The target is a DUF7674 family protein from Burkholderiales, or possibly one domain of it. The site is mostly helical, with aromatic side chains, several threonines and a few charges. The binder is a 64-residue miniprotein with three helices.

Target sequence: MMEEVHTIFLNNLTRIQAIHQAKVAAVQYWGDDIPLTVLFAELGRAIVSEFEKFSHEERAYVFDVVEQGMNSSDAVLSTAVATGLLEAISAKISKDPNLDRKLDSQLGTVSKKYLNDWSNWHTSK

Starting binder: MKEERLNRILKRQFRGLLFLVIERDKVKNPTVDELYEAALEYFGLQKNKKEARKVVEEVLEEFR

Predicted starting complex, target first:
Amino acid sequence: MMEEVHTIFLNNLTRIQAIHQAKVAAVQYWGDDIPLTVLFAELGRAIVSEFEKFSHEERAYVFDVVEQGMNSSDAVLSTAVATGLLEAISAKISKDPNLDRKLDSQLGTVSKKYLNDWSNWHTSK
Amino acid sequence: MKEERLNRILKRQFRGLLFLVIERDKVKNPTVDELYEAALEYFGLQKNKKEARKVVEEVLEEFR
Repeated sequence: MMEEVHTIFLNNLTRIQAIHQAKVAAVQYWGDDIPLTVLFAELGRAIVSEFEKFSHEERAYVFDVVEQGMNSSDAVLSTAVATGLLEAISAKISKDPNLDRKLDSQLGTVSKKYLNDWSNWHTSK
Repeated sequence: MKEERLNRILKRQFRGLLFLVIERDKVKNPTVDELYEAALEYFGLQKNKKEARKVVEEVLEEFR
């Protein structure tokens, strides 16, 4: 069902301990009925906050999982990854050009295209 | 505090949703109702309908 796809994505992403802790904190703050899009935004912020502490292998894994979410045939999941997770990442790294460059090199093809298209669209408007 | 933080999170994401409704779904001039229904479908906001509606109106006002 729809919940299984989101559950698999979240389980994969939270295999990284720092991201798991961010999910726990988000649920603690917002409650068990946290909206999906709010959870994804909090996880995106945590990925940026913890990025420098991730090993090379952890960075590759995290952004591969994100890319898998973007490639999901479930539109609810892929929309939540794009608008929640990726946009939160983008907003946070825009304040830190050094992190921006490092994170850009980790983004998968579909993830990078979304952020480029989004950036061009909202800055031209 | 908590409501203000929710509003900030949702506004960012609804701008992204507006982008997708226009460019992916080819809806040229989305109405308040069209964007609101997309937000309920994609964002899990069934328990936050009043806030979702408020944010939709704010985002469309900015866009137009």

At the start, the binder's first helix runs from the target's Tyr29 and Trp30, past Thr37 and Thr83, to Tyr114, Trp118 and Trp121. Its second helix lies against the target's Thr37, Val76 and Thr79, and its third reaches Trp121 and Lys125. Every structure and outcome here is computed, and none is measured in a lab. Each candidate adds its mutations to the running best and is compared with it.

## Candidate 1: I22E/F43G

Does I22E/F43G make this a weaker binder?

Prediction: Not weaker; stronger, in fact.

The binder's Ile22 only grazes the target's Trp121, whereas Glu22 packs and hydrogen-bonds there and forms a salt bridge with Lys125. On helix 2, Phe43 gives up its packing against the target's Thr37 and Thr83, and Gly43 makes a backbone-to-backbone hydrogen bond with Thr37, perhaps because the chains can sit closer. Either mutation could be responsible, and both carry forward.

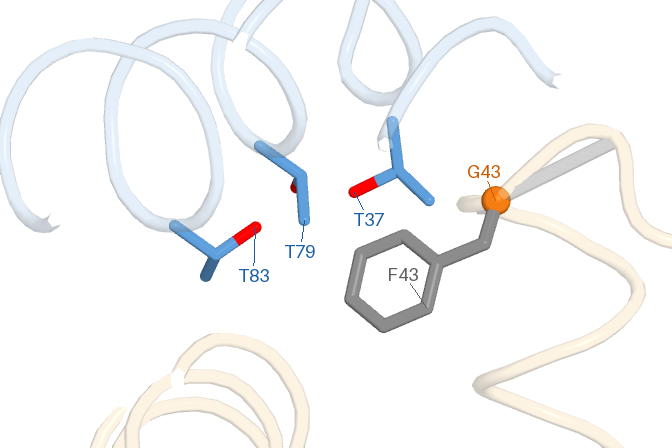
F43G near the target's Thr37, Thr79 and Thr83, with the old side chain gray, the new one orange and target residues blue. Each close-up shows one of several predicted models, with close polar atoms joined by dashes; some don't hold up in repeat predictions, and the text doesn't count them.

## Candidate 2: R12K/L20M

What does R12K/L20M do to binding?

Prediction: Decline.

The binder's Arg12 lies against the target's Glu87 and Ala91, while the shorter Lys12 hardly reaches Glu87. Met20 keeps leucine's contacts with the target's Thr79 and Tyr114 and adds Thr83. Lost reach or methionine's extra flexibility may explain the result, and neither mutation is kept.

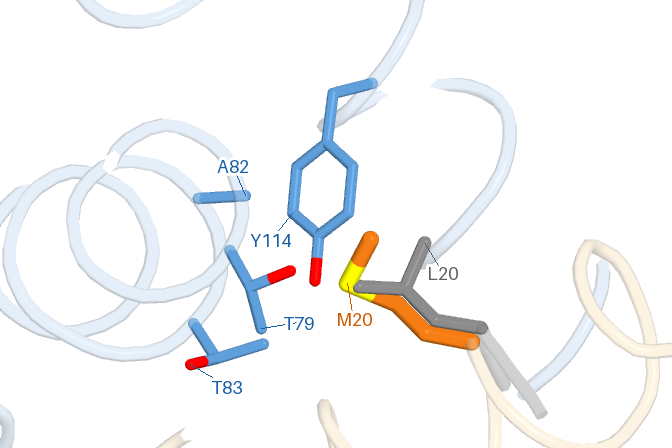
L20M beside the target's Thr79, Ala82, Thr83 and Tyr114.

## Candidate 3: F63I

Is binding increased, decreased or unchanged by F63I?

Prediction: Decreased.

Phe63, on the binder's third helix, rests against the target's Trp121, His122 and Lys125. Ile63 only brushes Trp121. Both residues are hydrophobic, so the ring's reach and flat face probably matter. Phe63 stays.

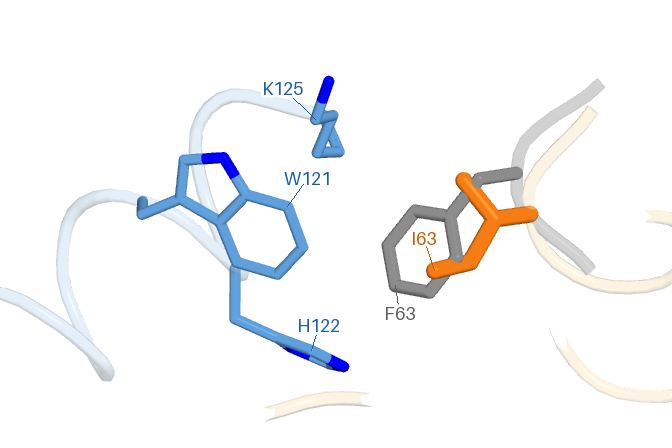
F63I with the target's Trp121, His122 and Lys125.

## Candidate 4: G16A

Would G16A be preferred over the running best?

Prediction: Yes, it binds better.

The binder's Gly16 faces the target's Thr83, Glu87, Tyr114 and Trp118 with little contact. Alanine's methyl group packs against Thr83 and Trp118, apparently filling a small gap. Alanine also favors a helix more than glycine does, which may steady helix 1. Ala16 joins the running best.

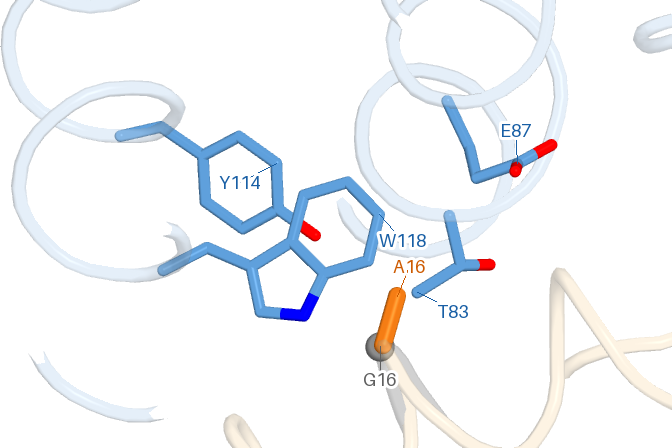
G16A among the target's Thr83, Glu87, Tyr114 and Trp118.

## Candidate 5: R12G/G43S

Does R12G/G43S weaken or strengthen the binder's grip?

Prediction: Neither; the grip is essentially unchanged.

Gly12 loses arginine's packing and salt bridge with the target's Glu87, but also removes a positive charge near the target's Arg45. Ser43 keeps the backbone hydrogen bonds to the target's Leu36 and Thr37 and adds contact with Thr37. The effects may cancel, or each may be small. The running best stands.

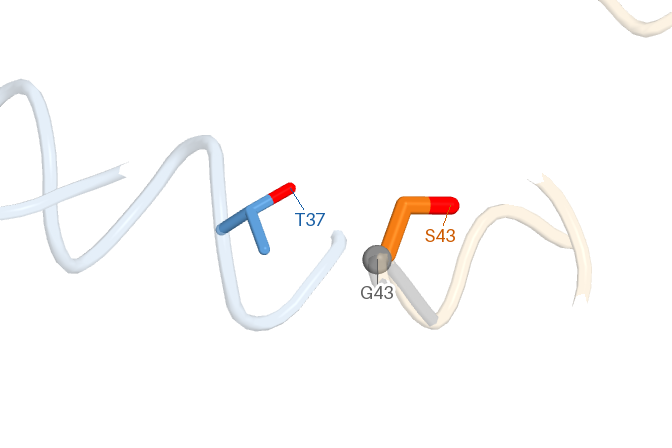
G43S next to the target's Thr37.

## Candidate 6: Y42R/L45M

If only improved binding makes the cut, does Y42R/L45M qualify?

Prediction: It doesn't; binding drops sharply.

The binder's Tyr42 covers the target's Ala75, Val76 and Thr79. Arg42 hydrogen-bonds to Thr79 but leaves the two nonpolar residues, and the binder's Arg24 loses its own bond to Thr79. In the binder's loop, Leu45 packs against the target's Pro35 and Thr37, while Met45 just skims Thr37. Losing hydrophobic cover in two places is the likely cost, and both mutations are dropped.

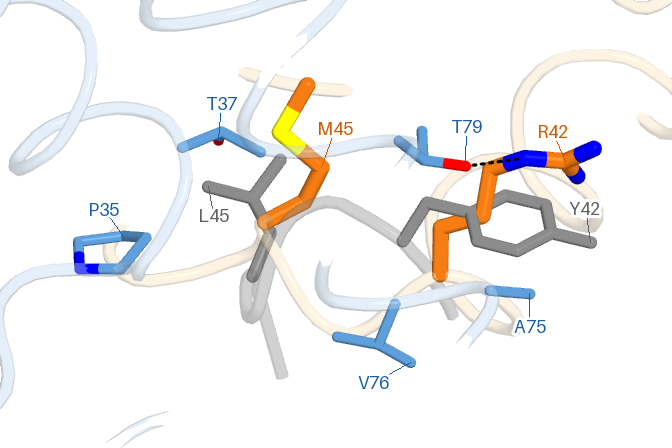
Y42R/L45M with the target's Pro35, Thr37, Ala75, Val76 and Thr79.

## Candidate 7: E22F/R24K

Is the binder weaker with E22F/R24K?

Prediction: Yes, it is weaker.

Phe22 cannot reproduce glutamate's hydrogen bond to the target's Trp121 or its salt bridge with Lys125. Lys24 keeps arginine's charge but loses the hydrogen bond to the target's Thr79. Neither new side chain finds a lasting contact, so both losses may count. Glu22 and Arg24 remain.

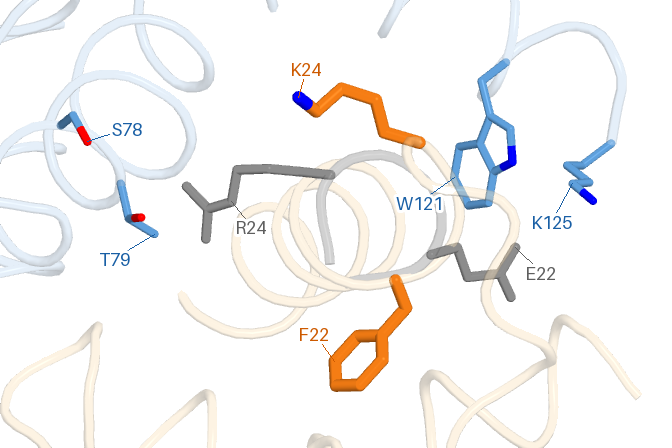
E22F/R24K with the target's Ser78, Thr79, Trp121 and Lys125.

## Candidate 8: L20W

What verdict describes the effect of L20W on binding?

Prediction: Decline, and a steep one.

The binder's Leu20 packs against the target's Tyr114. Trp20 touches Thr79, Ala82 and Thr83 as well, while the binder's Gln13 loses contact with Thr83. More contact need not mean a better fit, and the bulky ring may disturb how the helix sits. Leu20 stays.

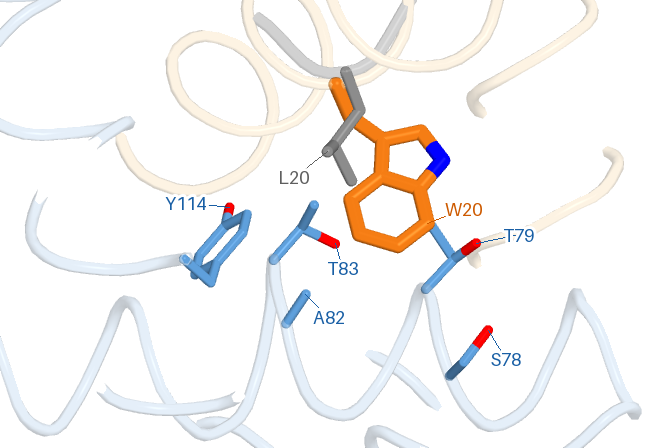
L20W against the target's Ser78, Thr79, Ala82, Thr83 and Tyr114.

## Candidate 9: R15N/R24Y

Does R15N/R24Y leave binding increased, decreased or unchanged?

Prediction: Greatly decreased.

At binder position 15, arginine and asparagine both make only glancing contact with the target's Trp118 and Trp121. Tyr24 loses the hydrogen bond to the target's Thr79 and merely grazes Asp117. That loss may contribute, but the contacts don't explain so large a drop. Neither mutation is kept.

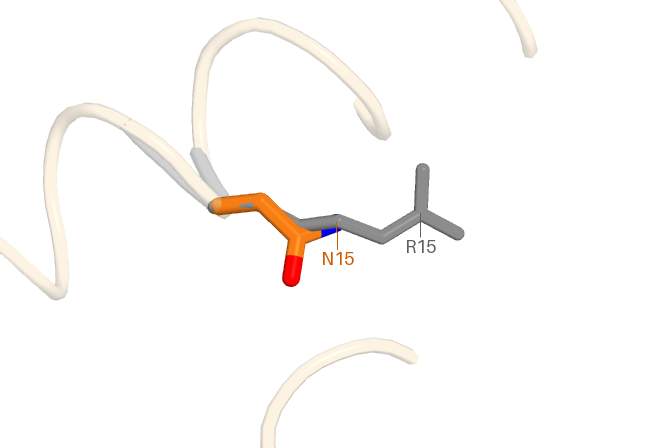
R15N, with no target residue close enough to be drawn.

## Candidate 10: L10I/L20F

Is L10I/L20F preferable to the running best for engaging the target?

Prediction: No, the running best binds far better.

Beforehand, the binder's Leu10 lightly touches the target's Thr37, and Leu20 sits against Tyr114. The mutant cannot be placed reliably on the target, so its contacts are unknown. A ring at position 20 may crowd the site, or the β-branched Ile10 may unsettle the helix. Both leucines remain.

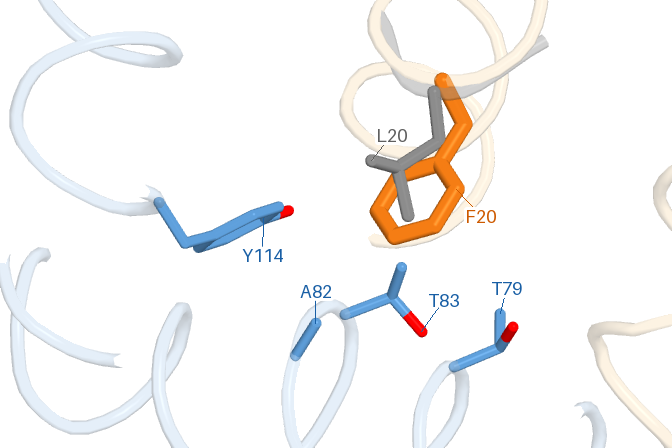
L20F near the target's Thr79, Ala82, Thr83 and Tyr114.

## Candidate 11: A16F/G43F

Does A16F/G43F loosen or tighten the hold on the target?

Prediction: It loosens it.

Phe16 extends alanine's contacts with the target's Thr83 and Trp118 to Glu87, Tyr114 and Leu115. Phe43 packs against the target's Thr37 and Thr83, but the backbone hydrogen bonds to Leu36 and Thr37 disappear. One or both rings may prop the proteins apart, and the small residues are retained.

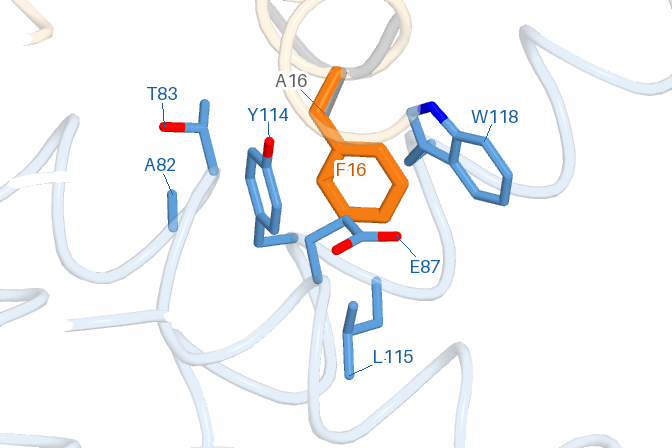
A16F among the target's Ala82, Thr83, Glu87, Tyr114, Leu115 and Trp118.

## Candidate 12: R15Q/F63L

On a budget that covers only better binders, does R15Q/F63L qualify?

Prediction: It doesn't; binding goes down.

Gln15 packs against the target's Trp118, which Arg15 only brushes. Leu63 holds on to the target's Trp121 but loses His122 and Lys125, and the binder's Gly43 loses its bond to Thr37. The result resembles F63I, so the missing ring is a plausible cause, though Gln15 may share the blame. The running best is unchanged.

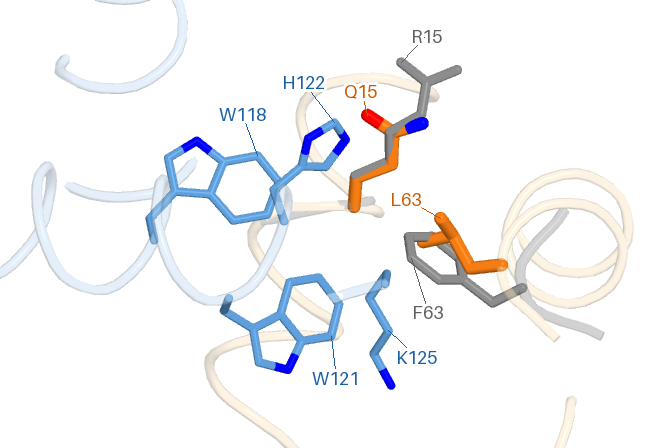
R15Q/F63L with the target's Trp118, Trp121, His122 and Lys125.

## Candidate 13: L17D/E22W

Might L17D/E22W make this a weaker binder?

Prediction: Yes, a much weaker one.

The binder's Leu17 sits at the edge of contact with the target's Thr79 and Thr83, and Glu22 bonds with Trp121 and Lys125. No trustworthy arrangement emerges for the mutant complex. Asp17 puts a charged, helix-disfavoring residue in place of a hydrophobic one, and Trp22 cannot form the salt bridge. Either could hurt, and both are discarded.

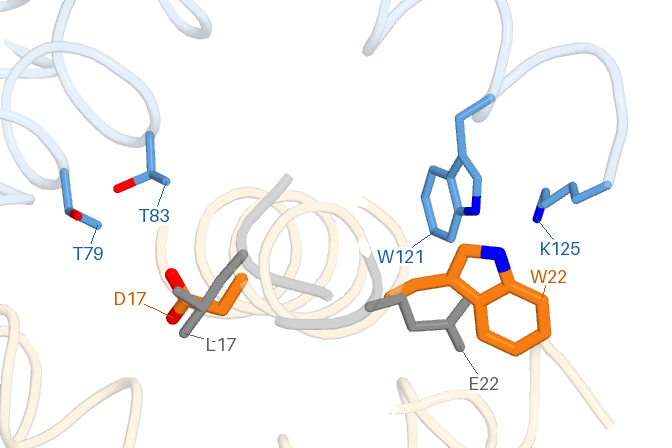
L17D/E22W with the target's Thr79, Thr83, Trp121 and Lys125.

## Candidate 14: A16G/E22I

What is the binding consequence of A16G/E22I?

Prediction: Decline, by a wide margin.

Both binder positions return to their starting residues. Gly16 gives up the packing against the target's Thr83 and Trp118, and Ile22 gives up the bonds to Trp121 and Lys125. The drop is larger than the gain from G16A alone, which suggests that Glu22 contributes too. Ala16 and Glu22 stay.

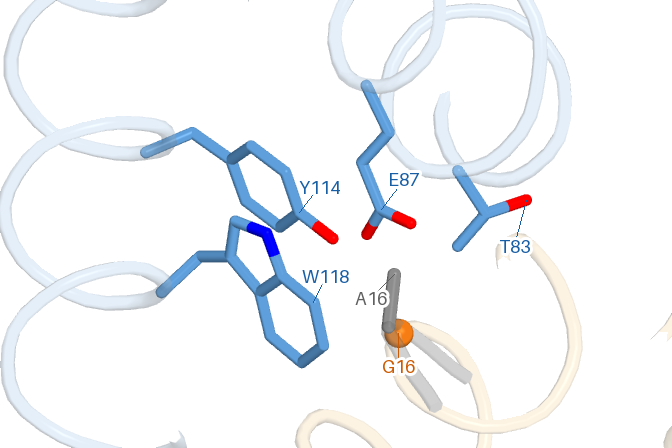
A16G among the target's Thr83, Glu87, Tyr114 and Trp118.

## Candidate 15: R24Q

Would you class binding with R24Q as increased, decreased or unchanged?

Prediction: Decreased.

The binder's Arg24 hydrogen-bonds to the target's Thr79, while Gln24 makes no consistent contact. Lysine and tyrosine also lose this bond, but here the mutation stands alone. Arginine's length and its guanidinium group seem to be what reaches the threonine, so Arg24 is kept.

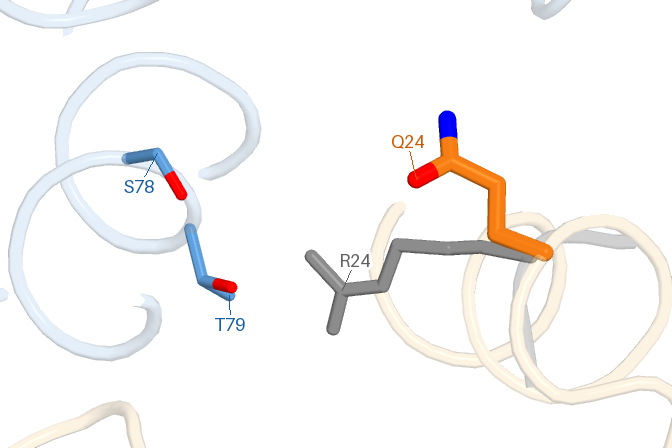
R24Q near the target's Ser78 and Thr79.

## Candidate 16: F19Y

Would F19Y be chosen over the running best?

Prediction: No; the two bind about equally.

At binder position 19, both rings pack against the target's Tyr114, Asp117, Trp118 and Trp121. The added hydroxyl gains no hydrogen bond, and seems to be tolerated without being useful. Phe19 remains.

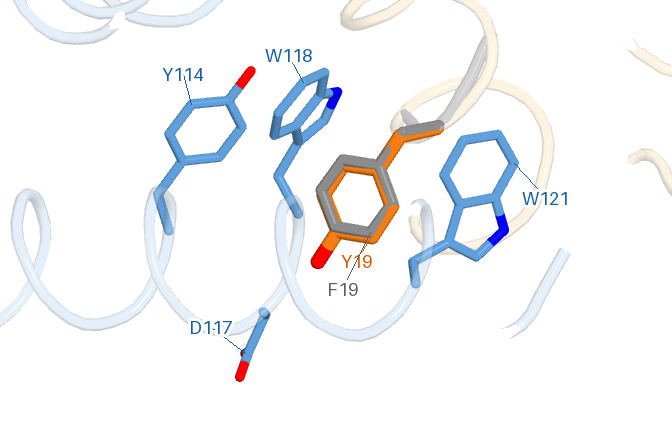
F19Y with the target's Tyr114, Asp117, Trp118 and Trp121.

## Candidate 17: Q13N/E41Y

Does Q13N/E41Y weaken or strengthen the grip on the target?

Prediction: It strengthens it.

The binder's Gln13 hydrogen-bonds only to the target's Thr37. The shorter Asn13 keeps a bond there and adds bonds to the side chain and backbone of Thr83, linking the two threonines. On helix 2, Glu41 scarcely meets the target's Val76, whereas Tyr41 packs against it. Both changes look well matched to their surroundings, though their shares cannot be separated. Both carry forward.

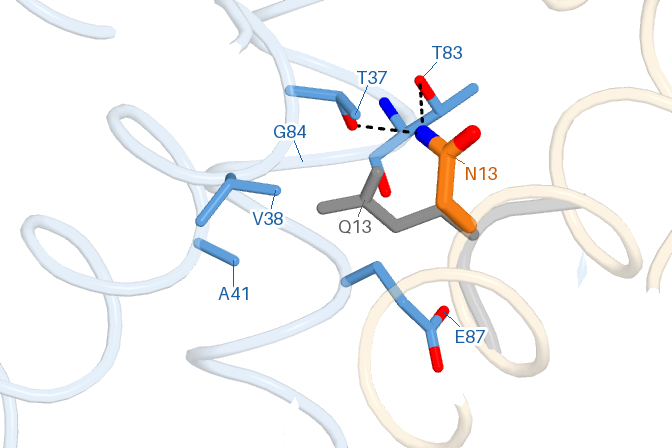
Q13N among the target's Thr37, Val38, Ala41, Thr83, Gly84 and Glu87.

## The resulting design

Candidate 17 is the overall best, carrying Q13N/G16A/I22E/E41Y/F43G. It is predicted to bind far better than the starting design, with a confidently modelled interface.

Final binder: MKEERLNRILKRNFRALLFLVEERDKVKNPTVDELYEAALYYGGLQKNKKEARKVVEEVLEEFR

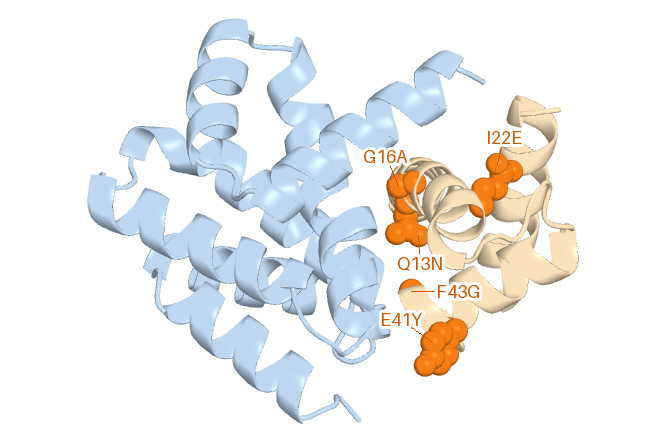
The final complex, with the target pale blue, the binder pale orange and side chains that differ from the start as orange spheres.

## What this target wants

Around the target's Tyr114, Trp118 and Trp121, the predictions favor closely fitted nonpolar side chains on the binder: alanine at 16, phenylalanine or tyrosine at 19, leucine at 20 and phenylalanine at 63. The best design also covers the target's Val76 with Tyr41 and Tyr42, and Pro35 with Leu45. The binder's Lys2, Arg5 and Leu6 contact the target's Tyr29 and Trp30 region, but these positions are untested.

For polar contacts, the predictions favor the binder's Arg24 reaching Thr79, its Glu22 pairing with Trp121 and Lys125, and its Asn13 bridging Thr37 and Thr83. A small residue at binder position 43, glycine or perhaps serine, allows backbone bonds with the target's Leu36 and Thr37. The evidence for positions 16, 19, 20, 24 and 63 is the firmest, since each has a single-mutation comparison.

The predictions argue against large rings at binder position 20, and probably at 16 and 43. They also disfavor aliphatic replacements for Phe63, hydrophobic replacements for Glu22 and any tested substitute for Arg24. On this surface, a side chain that fits tends to do better in the models than one that simply touches more.